# Side-chain swaps in an antibody Fv against a dioxygenase ferredoxin

The starting design was an antibody Fv that sat on a largely loop-built face of its target, the ferredoxin subunit of 3-phenylpropionate/trans-cinnamate dioxygenase from Pseudomonadota.

Target: MAEDFHRVARLSDIADDEPLGVDLNGRQIALFRIDGEIHATDNICPHQYALLSDGYVEDGCVECPLHQARFDIRSGAVLCGPTDRALTVHAVRIDEGDVLVAIRA

Starting Fv: VH: QVQLVQSGAEVKKPGASVKVSCKASGYTFTDYSIEWVRQAPRQGLEWMGEIAPKHDFKRLNQKFKDRVTMTRDTSTSTVYMELSSLRSEDTAVYYCARDSDGDGLDYWGQGTLVTVSS VL: DIVMTQTPLSLSVTPGQPASISCRSSQSVAEYNDGIYLYWYLHKPGQPPQLLIYEASKRYSGVPDRFSGSGSGTDFTLKISRVEAEDVGVYYCMQGTLSSATFGGGTKVEIK

Co-folded model of the target and the binder:
């Protein structure tokens, strides 16, 4: 399967523990810098409609701004809160300071 | 045991403001968002916005964003909705309701009648 | 914003007979991880609204099984297999988006 990587941001636009929301062809994507690495997930909280880019990042986890759902940013696994719905993670590539994302279904 | 208790009915003149309180009990206040819904006479339900108390995160219906303010006091487990520049069309029963972890609004306050008349 | 259109506007039902309420959205209702963000509420006279159905088809705790919801995309239905006197009130569908929630206009159910 061809990986359709698309440029979504500059690497310098993403600060530690400050998620950046981007729109990739209508899909809401959250970008995170965790321990120097860039990770991408869906930006919509799987439990309730809110943007994780408005959420709170600590210890490699993001907390939904509307309630206590917390997700591991690297894996998308639910860590705690009212939902058992995992967060979708996407592939990331860095190319000469550009962040590229390939959407996973 | 979950309970939302709202402040009493109010009568206001056009141009005034009203602030309705909603006191929560029977659960951990900061774990759930509170949403506000109103119903004008002979009309349907209208969503006004929501507030997540833990970090004071808010989403407001764009129709009201210039006139509505939502706040909370975590020490008293209370949320507030203030509607300014009142018009006769703002006459309605105003409800607060708790979001049941994304499963919908499961517990509702008793409603607060706000009457706007000259 | 998404407009939710309910039909009929009112129903007059003989006790024990079925009722069906339609809710149509102007855009597809949001789905994420197979969750459909479509809800049904009942507003009985003299009471606050009460939650009946979430995720288009799941009954909230304590809701009798004579209530069932179905649908996806833009078309949703609430069915009451046998209407009882306690079911009188106004039924509302609601959808959630990232920025807002929208109720339908309501369907009044009365006993004939």
């Amino acid at each position: 399967m061809a990986e359709d990587f698309h440029r979504v941001a500059r690497l310098s636009d993403i600060a530690d523990d400050e998620p950046l929301g981007v729109d990739l062809n209508g899909r809401q994507i959250a970008l995170f810098r965790i321990d120097g690495e860039i990770h991408a997930t869906d930006n919509i909280c799987p439990h309730q409609y809110a943007l994780l880019s408005d959420g709170y990042v600590e210890d490699g986890c993001v907390e939904c701004p509307l309630h206590q759902a917390r997700f591991d940013i690297r894996s998308g696994a639910v860590l705690c809160g009212p939902t058992d719905r995992a967060l979708t993670v996407h592939a990331v590539r860095i190319d000469e300071g550009d962040v590229l994302v390939a959407i996973r279904a | 045991q979950v309970q939302l208790v709202q402040s009493g009915a109010e009568v206001k003149k056009p141009g005034a403001s009203v602030k309705v309180s909603c006191k929560a009990s029977g659960y951990t206040f900061t774990d759930y968002s509170i949403e506000w819904v109103r119903q004008a006479p002979r009309q349907g339900l209208e969503w006004m916005g929501e507030i997540a108390p833990k970090h004071d995160f808010k989403r407001l219906n764009q129709k009201f964003k210039d006139r509505v303010t939502m706040t909370r006091d975590t020490s008293t487990s209370t949320v507030y909705m203030e509607l300014s520049s009142l018009r006769s069309e703002d006459t309605a029963v105003y409800y607060c309701a708790r979001d049941s972890d994304g499963d919908g609004l499961d517990y509702w306050g008793q409603g607060t009648l706000v009457t706007v008349s000259s | 914003d998404i407009v939710m259109t309910q039909t009929p506007l009112s129903l007059s039902v003989t006790p024990g007979q079925p009722a069906s309420i339609s809710c149509r959205s102007s855009q597809s209702v949001a789905e994420y991880n197979d969750g459909i963000y479509l809800y049904w509420y009942l507003h009985k006279p003299g009471q606050p609204p009460q939650l009946l159905i979430y995720e288009a088809s799941k009954r909230y705790s304590g809701v009798p099984d004579r209530f069932s919801g179905s649908g996806s995309g833009t078309d949703f239905t609430l069915k009451i297999s046998r209407v009882e006197a306690e079911d009188v009130g106004v039924y509302y569908c609601m959808q959630g988006t990232l920025s807002s929630a929208t109720f339908g206009g309501g369907t009044k159910v009365e006993i004939k």

Numbering runs sequentially along each chain. Heavy-chain CDR-H2 covered the target's Pro65 and Leu66 and made polar contacts with its Glu63, while CDR-H3 reached target His47 and Gln48. Light-chain CDR-L1 and CDR-L3 gathered around target Tyr49, and CDR-L2 formed a salt bridge with target Arg85.

All structures and binding effects here were computed, and none was tested experimentally. Each variant was made from, and compared with, the best design so far, the incumbent.

## Heavy-chain aspartate 101 to glutamate

In CDR-H3, Asp101 lay against target His47 and Pro82, with a backbone hydrogen bond to the histidine. Computationally, the glutamate variant bound comparably to the incumbent. The longer side chain kept Pro82 and traded His47 for target His67, apparently an even exchange, and aspartate stayed.

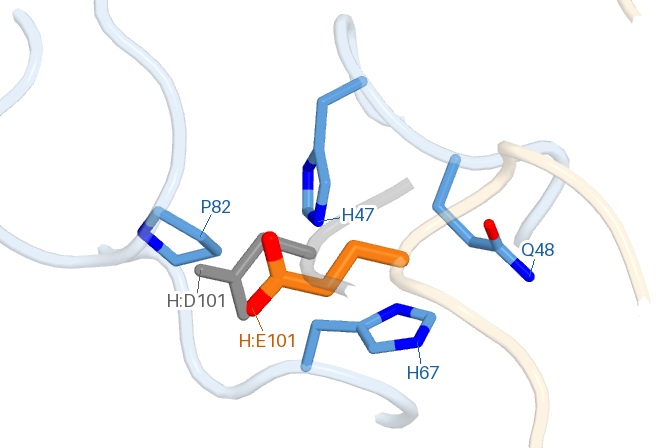
Heavy-chain aspartate 101 (gray) to glutamate (orange), with target His47, Gln48, His67 and Pro82 in blue. The close-ups each come from a single predicted structure, whose polar contacts are dashed; a bond that most other predictions lack is treated as absent in the text.

## Heavy-chain alanine 52 to isoleucine

Ala52 in CDR-H2 rested on target Leu66. The swap to isoleucine reduced predicted affinity. The variant could not be placed reliably, so crowding by the branched side chain is only a guess at the cause.

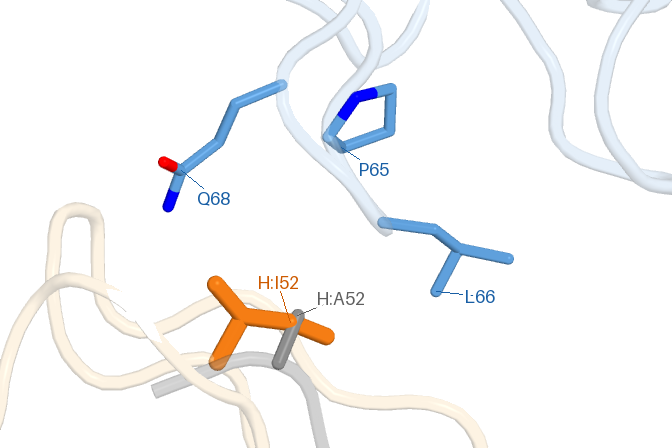
Heavy-chain alanine 52 to isoleucine, with target Pro65, Leu66 and Gln68.

## Heavy-chain phenylalanine 57 to glutamate

The ring of Phe57, also in CDR-H2, lay across target Asp54, Pro65 and Leu66. Compared with the incumbent, glutamate produced looser modelled binding. No trustworthy pose emerged, but stripping a ring from a mostly nonpolar patch and putting an acid near Asp54 could both have hurt.

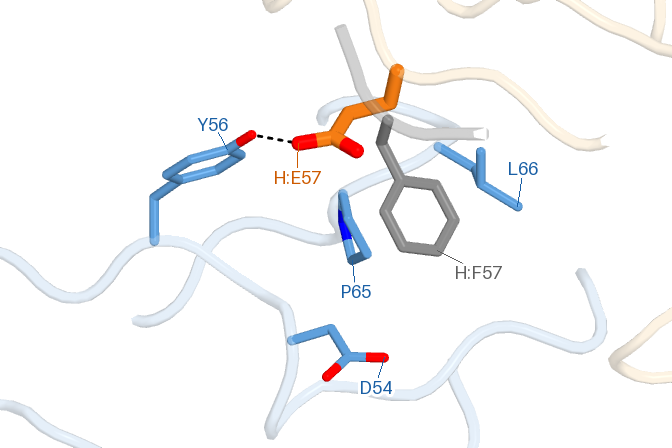
Heavy-chain phenylalanine 57 to glutamate, with target Asp54, Tyr56, Pro65 and Leu66.

## Heavy-chain phenylalanine 57 to tyrosine

This swap added a hydroxyl to the same ring over target Asp54, Pro65 and Leu66. It did not move predicted binding. Tyrosine kept those contacts and reached target Ala50, suggesting that the ring was what mattered. Elsewhere, light-chain Tyr39 gained a hydrogen bond to target Gln48, heavy-chain Arg59 lost one to the target's Tyr49 backbone, and light-chain Leu98 left target Ala50 and Leu51.

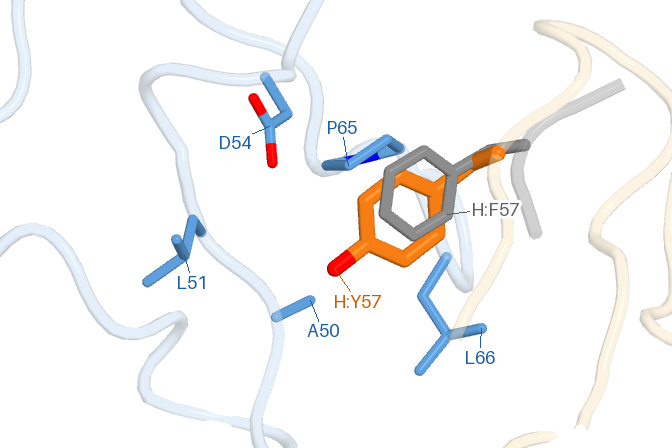
Heavy-chain phenylalanine 57 to tyrosine, with target Ala50, Asp54, Pro65 and Leu66.

## Heavy-chain histidine 55 to isoleucine

His55 in CDR-H2 leaned on target Tyr56 and hydrogen-bonded to target Glu63. In the calculations, the isoleucine variant bound less favorably than the incumbent. Its placement was uncertain, although a hydrocarbon side chain cannot supply that hydrogen bond, which may explain the loss.

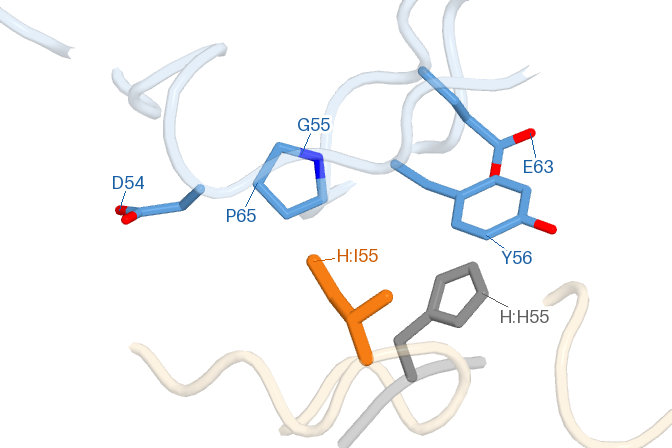
Heavy-chain histidine 55 to isoleucine, with target Tyr56, Glu63 and Pro65.

## Light-chain tyrosine 32 to tryptophan

Tyr32 in CDR-L1 hydrogen-bonded to the target's Asp42, touched its Cys45 and Pro46, and made a backbone hydrogen bond with its Arg85. Tryptophan was neutral for predicted affinity. It settled against target Ile44 and Cys45 and hydrogen-bonded to the latter's backbone, while heavy-chain Arg59 lost its bond to target Tyr49. The new contacts presumably offset those given up.

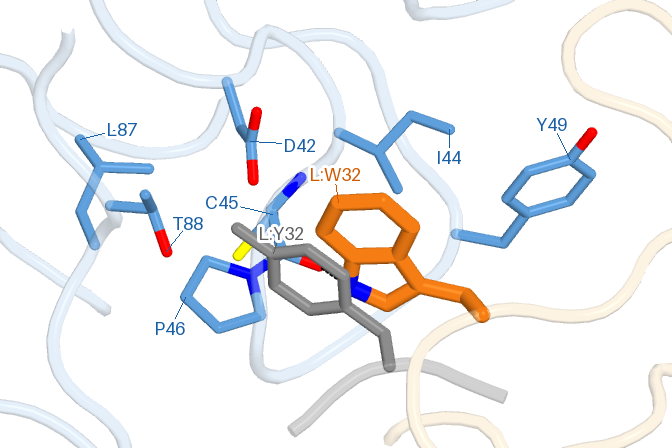
Light-chain tyrosine 32 to tryptophan, with target Asp42, Ile44, Cys45 and Pro46.

## Light-chain tyrosine 37 to asparagine

Further along CDR-L1, Tyr37 lay against target Gln48 and Tyr49. Asparagine produced computed binding equivalent to the incumbent's. It only grazed those residues, and heavy-chain Glu50 left target Leu66. New polar links may have compensated: heavy-chain His55 to target Tyr56, light-chain Asn33 to target Pro46, and light-chain Asp34 to target Arg85.

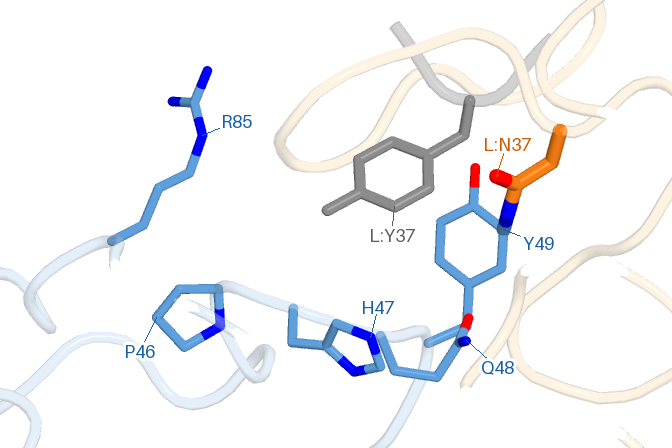
Light-chain tyrosine 37 to asparagine, with target Pro46, Gln48, Tyr49 and Arg85.

## Light-chain tyrosine 37 to isoleucine

Here the same ring beside target Gln48 and Tyr49 gave way to a branched aliphatic group. Predicted binding did not shift appreciably. Isoleucine retained only the Gln48 contact, so the ring seemed dispensable. The starting design remained the incumbent.

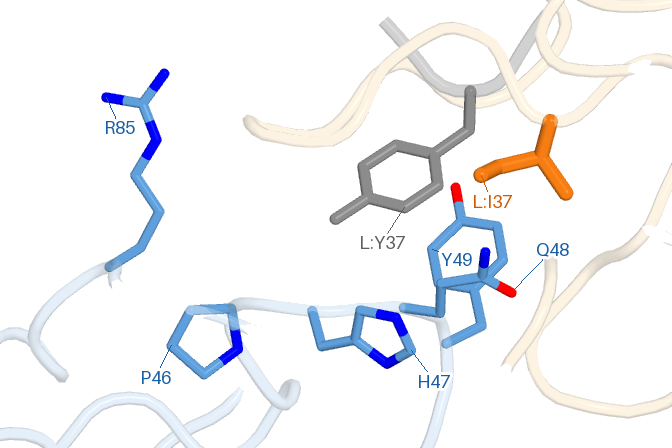
Light-chain tyrosine 37 to isoleucine, with target Gln48 and Tyr49.

## Light-chain glycine 96 to isoleucine

Gly96 in CDR-L3 made only glancing contact with target Tyr49. Computationally, the isoleucine variant bound more favorably than the incumbent and replaced it. The new side chain pressed against Tyr49, probably filling space that glycine had left empty. Across the interface, heavy-chain Asp31 gained a hydrogen bond to target Gln68, and heavy-chain Glu50 lost touch with target Leu66.

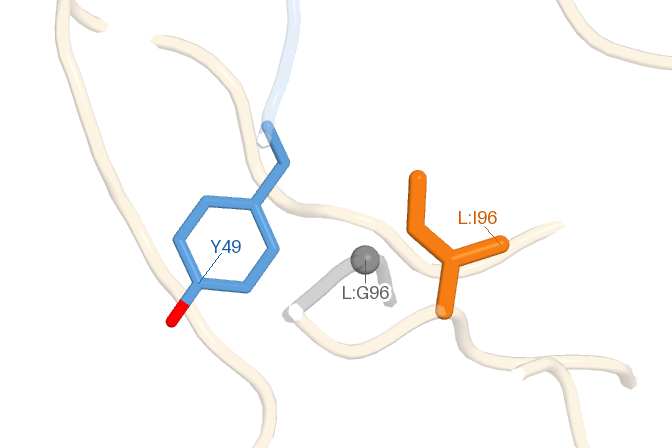
Light-chain glycine 96 to isoleucine, with target Tyr49.

## Light-chain tyrosine 32 to valine

In the new incumbent, Tyr32 hydrogen-bonded to target Asp42 and to the backbone of target Ile44, on which it also rested. The swap to valine left predicted affinity about level and was not kept. Valine met target Ile44 and Tyr49, so nonpolar contact could apparently stand in for the hydrogen bonds.

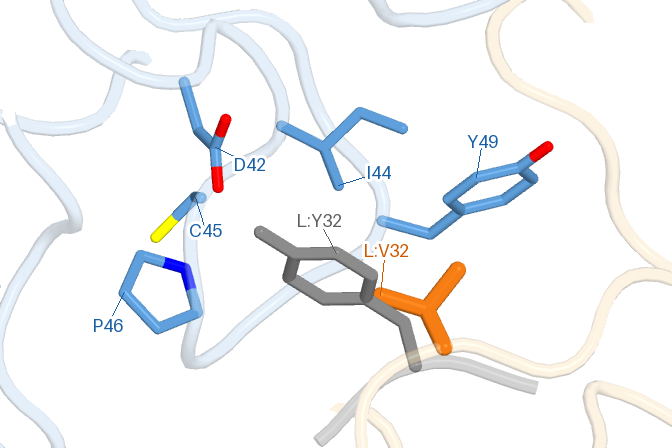
Light-chain tyrosine 32 to valine, with target Asp42, Ile44 and Tyr49.

## Heavy-chain histidine 55 to asparagine

His55 still touched target Tyr56 and hydrogen-bonded to target Glu63. Relative to the incumbent, asparagine produced looser predicted binding. It kept Tyr56 but bonded to the target's Pro65 backbone instead, while light-chain Leu98 picked up target Ile44. The lost link to the charged glutamate was probably worth more than either gain.

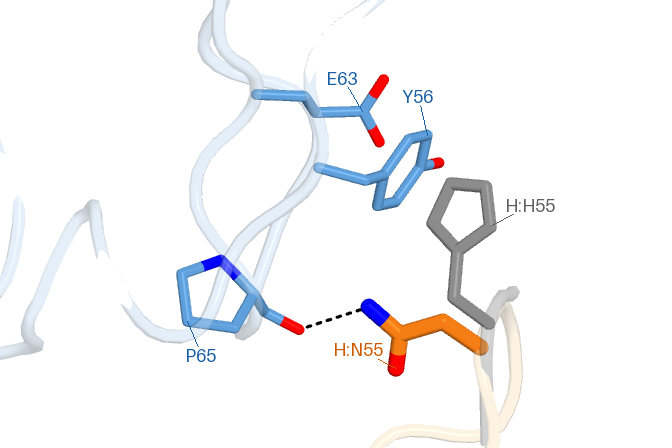
Heavy-chain histidine 55 to asparagine, with target Tyr56, Glu63 and Pro65.

## Light-chain alanine 101 to threonine

Ala101 in CDR-L3 had no consistent contact with the target. The swap to threonine was worth a look because it impaired modelled binding. Threonine made no lasting contact either, and heavy-chain Glu50 regained target Leu66. The contacts do not explain this result.

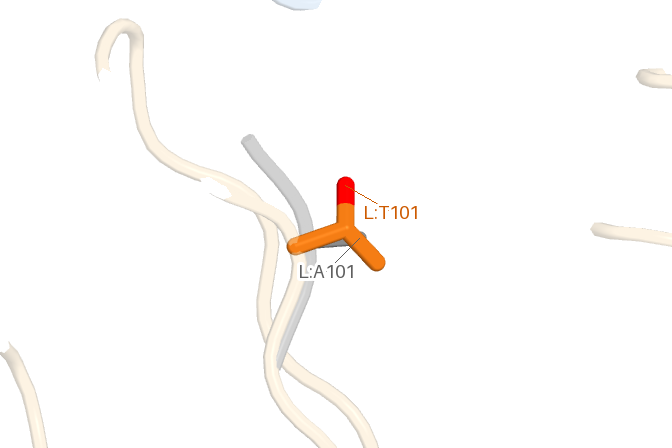
Light-chain alanine 101 to threonine, with the old binder laid onto the new pose and no target residue near enough to draw.

## Heavy-chain alanine 52 to phenylalanine

This swap put an aromatic ring where the methyl of Ala52 met target Leu66. The variant was computed to bind less favorably than the incumbent. Phenylalanine touched more of the target, spanning Pro65, Leu66 and His67, yet lost as isoleucine had. Bulk here may keep CDR-H2 from seating well.

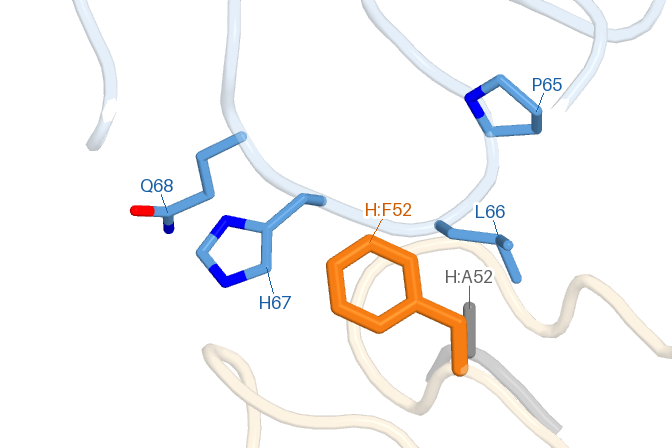
Heavy-chain alanine 52 to phenylalanine, with target Pro65, Leu66 and His67.

## Heavy-chain histidine 55 to isoleucine, alongside light-chain Ile96

Isoleucine again replaced the histidine that engaged target Tyr56 and Glu63, now in the updated incumbent. The swap reduced predicted affinity. This time it could be placed, against target Tyr56 and Pro65 but with no bond to Glu63, which again suggested that this bond mattered.

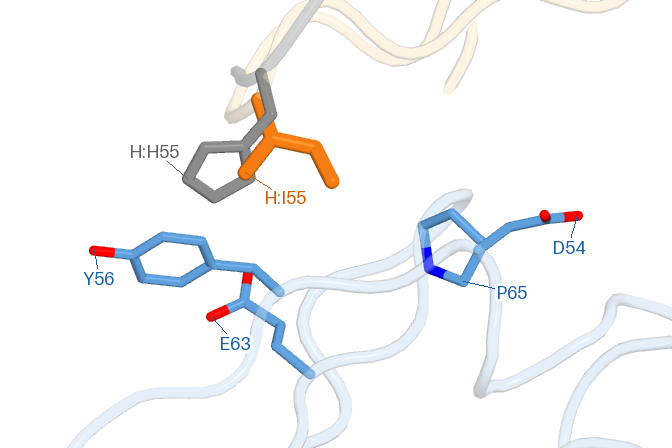
Heavy-chain histidine 55 to isoleucine, with target Asp54, Tyr56, Glu63 and Pro65.

## Light-chain leucine 98 to lysine

Leu98 in CDR-L3 nestled against target Tyr49, Ala50 and Leu51. Lysine produced far looser predicted binding than the incumbent showed. There was no dependable pose to inspect, but a charged group would plausibly be costly to bury against so nonpolar a patch.

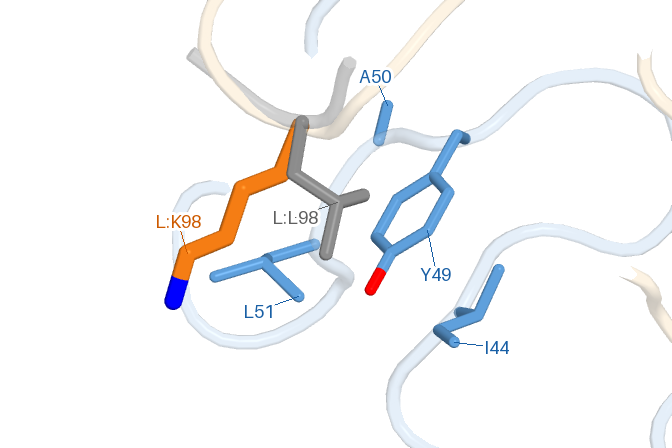
Light-chain leucine 98 to lysine, with target Ile44, Tyr49, Ala50 and Leu51.

## Light-chain asparagine 33 to leucine

Asn33 in CDR-L1 lay alongside target Arg85. The swap to leucine merited attention because it improved predicted binding, and it was carried forward. Leucine rested on target Pro46, and neighboring light-chain Asp34 formed a salt bridge with Arg85. Both the nonpolar match to the proline ring and the charge pair may have contributed.

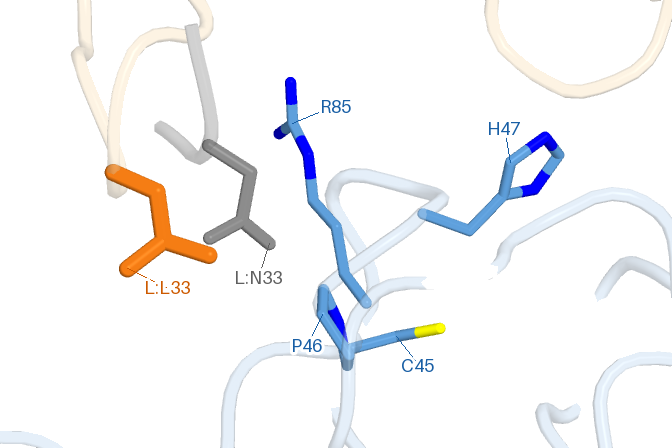
Light-chain asparagine 33 to leucine, with target Pro46 and Arg85.

## Heavy-chain aspartate 99 to lysine

Asp99 in CDR-H3 had hydrogen-bonded to target Gln48 at the start but by now only brushed it. Computationally, the lysine variant bound more favorably than the incumbent and was kept. Lysine itself scarcely reached target Gln48 and Leu66. However, heavy-chain Asp31 and Ser100 gained backbone hydrogen bonds with target His67 and Gln48, respectively, and heavy-chain Arg59 met Leu66. The benefit was probably indirect, perhaps through loop seating or a better charge match to this acidic target.

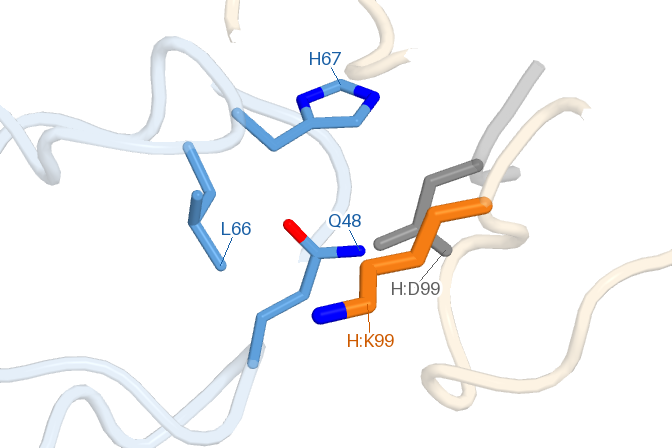
Heavy-chain aspartate 99 to lysine, with target Gln48, Leu66 and His67.

## The resulting design and the target's preferences

The best design overall combined light-chain glycine 96 to isoleucine, light-chain asparagine 33 to leucine and heavy-chain aspartate 99 to lysine. It was predicted to bind far better than the start, with an interface modelled at moderate confidence.

Final Fv: VH: QVQLVQSGAEVKKPGASVKVSCKASGYTFTDYSIEWVRQAPRQGLEWMGEIAPKHDFKRLNQKFKDRVTMTRDTSTSTVYMELSSLRSEDTAVYYCARKSDGDGLDYWGQGTLVTVSS VL: DIVMTQTPLSLSVTPGQPASISCRSSQSVAEYLDGIYLYWYLHKPGQPPQLLIYEASKRYSGVPDRFSGSGSGTDFTLKISRVEAEDVGVYYCMQITLSSATFGGGTKVEIK

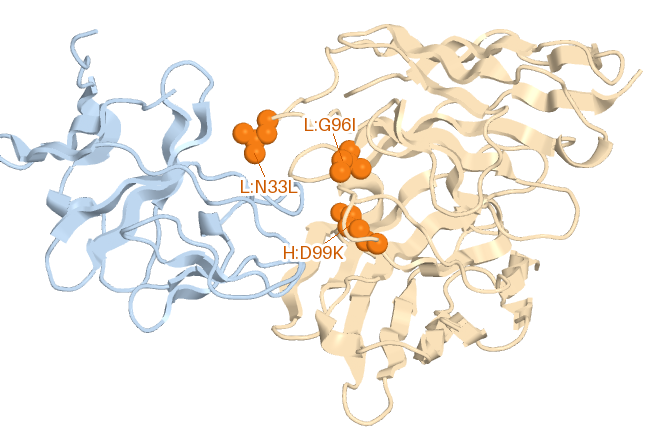
The final complex, with the target pale blue, the binder pale orange and the side chains changed from the start as orange spheres.

On the light-chain side, the predictions favored aliphatic side chains against the target's nonpolar surfaces: Ile96 on target Tyr49, Leu98 on target Tyr49, Ala50 and Leu51, and Leu33 on target Pro46, with light-chain Asp34 pairing with target Arg85. Light-chain positions 32 and 37 tolerated the replacements tried, without benefit.

On the heavy-chain side, they favored a small residue at 52 against target Leu66, an aromatic ring at 57 over target Pro65 and Leu66, and histidine at 55 bonded to target Glu63. Lysine was preferred to aspartate at heavy-chain 99 despite making little direct contact.

The models argued most strongly against lysine at light-chain 98. They also disfavored bulk at heavy-chain 52, an acid at heavy-chain 57, replacements at heavy-chain 55 that gave up target Glu63 and, for reasons unclear, threonine at light-chain 101.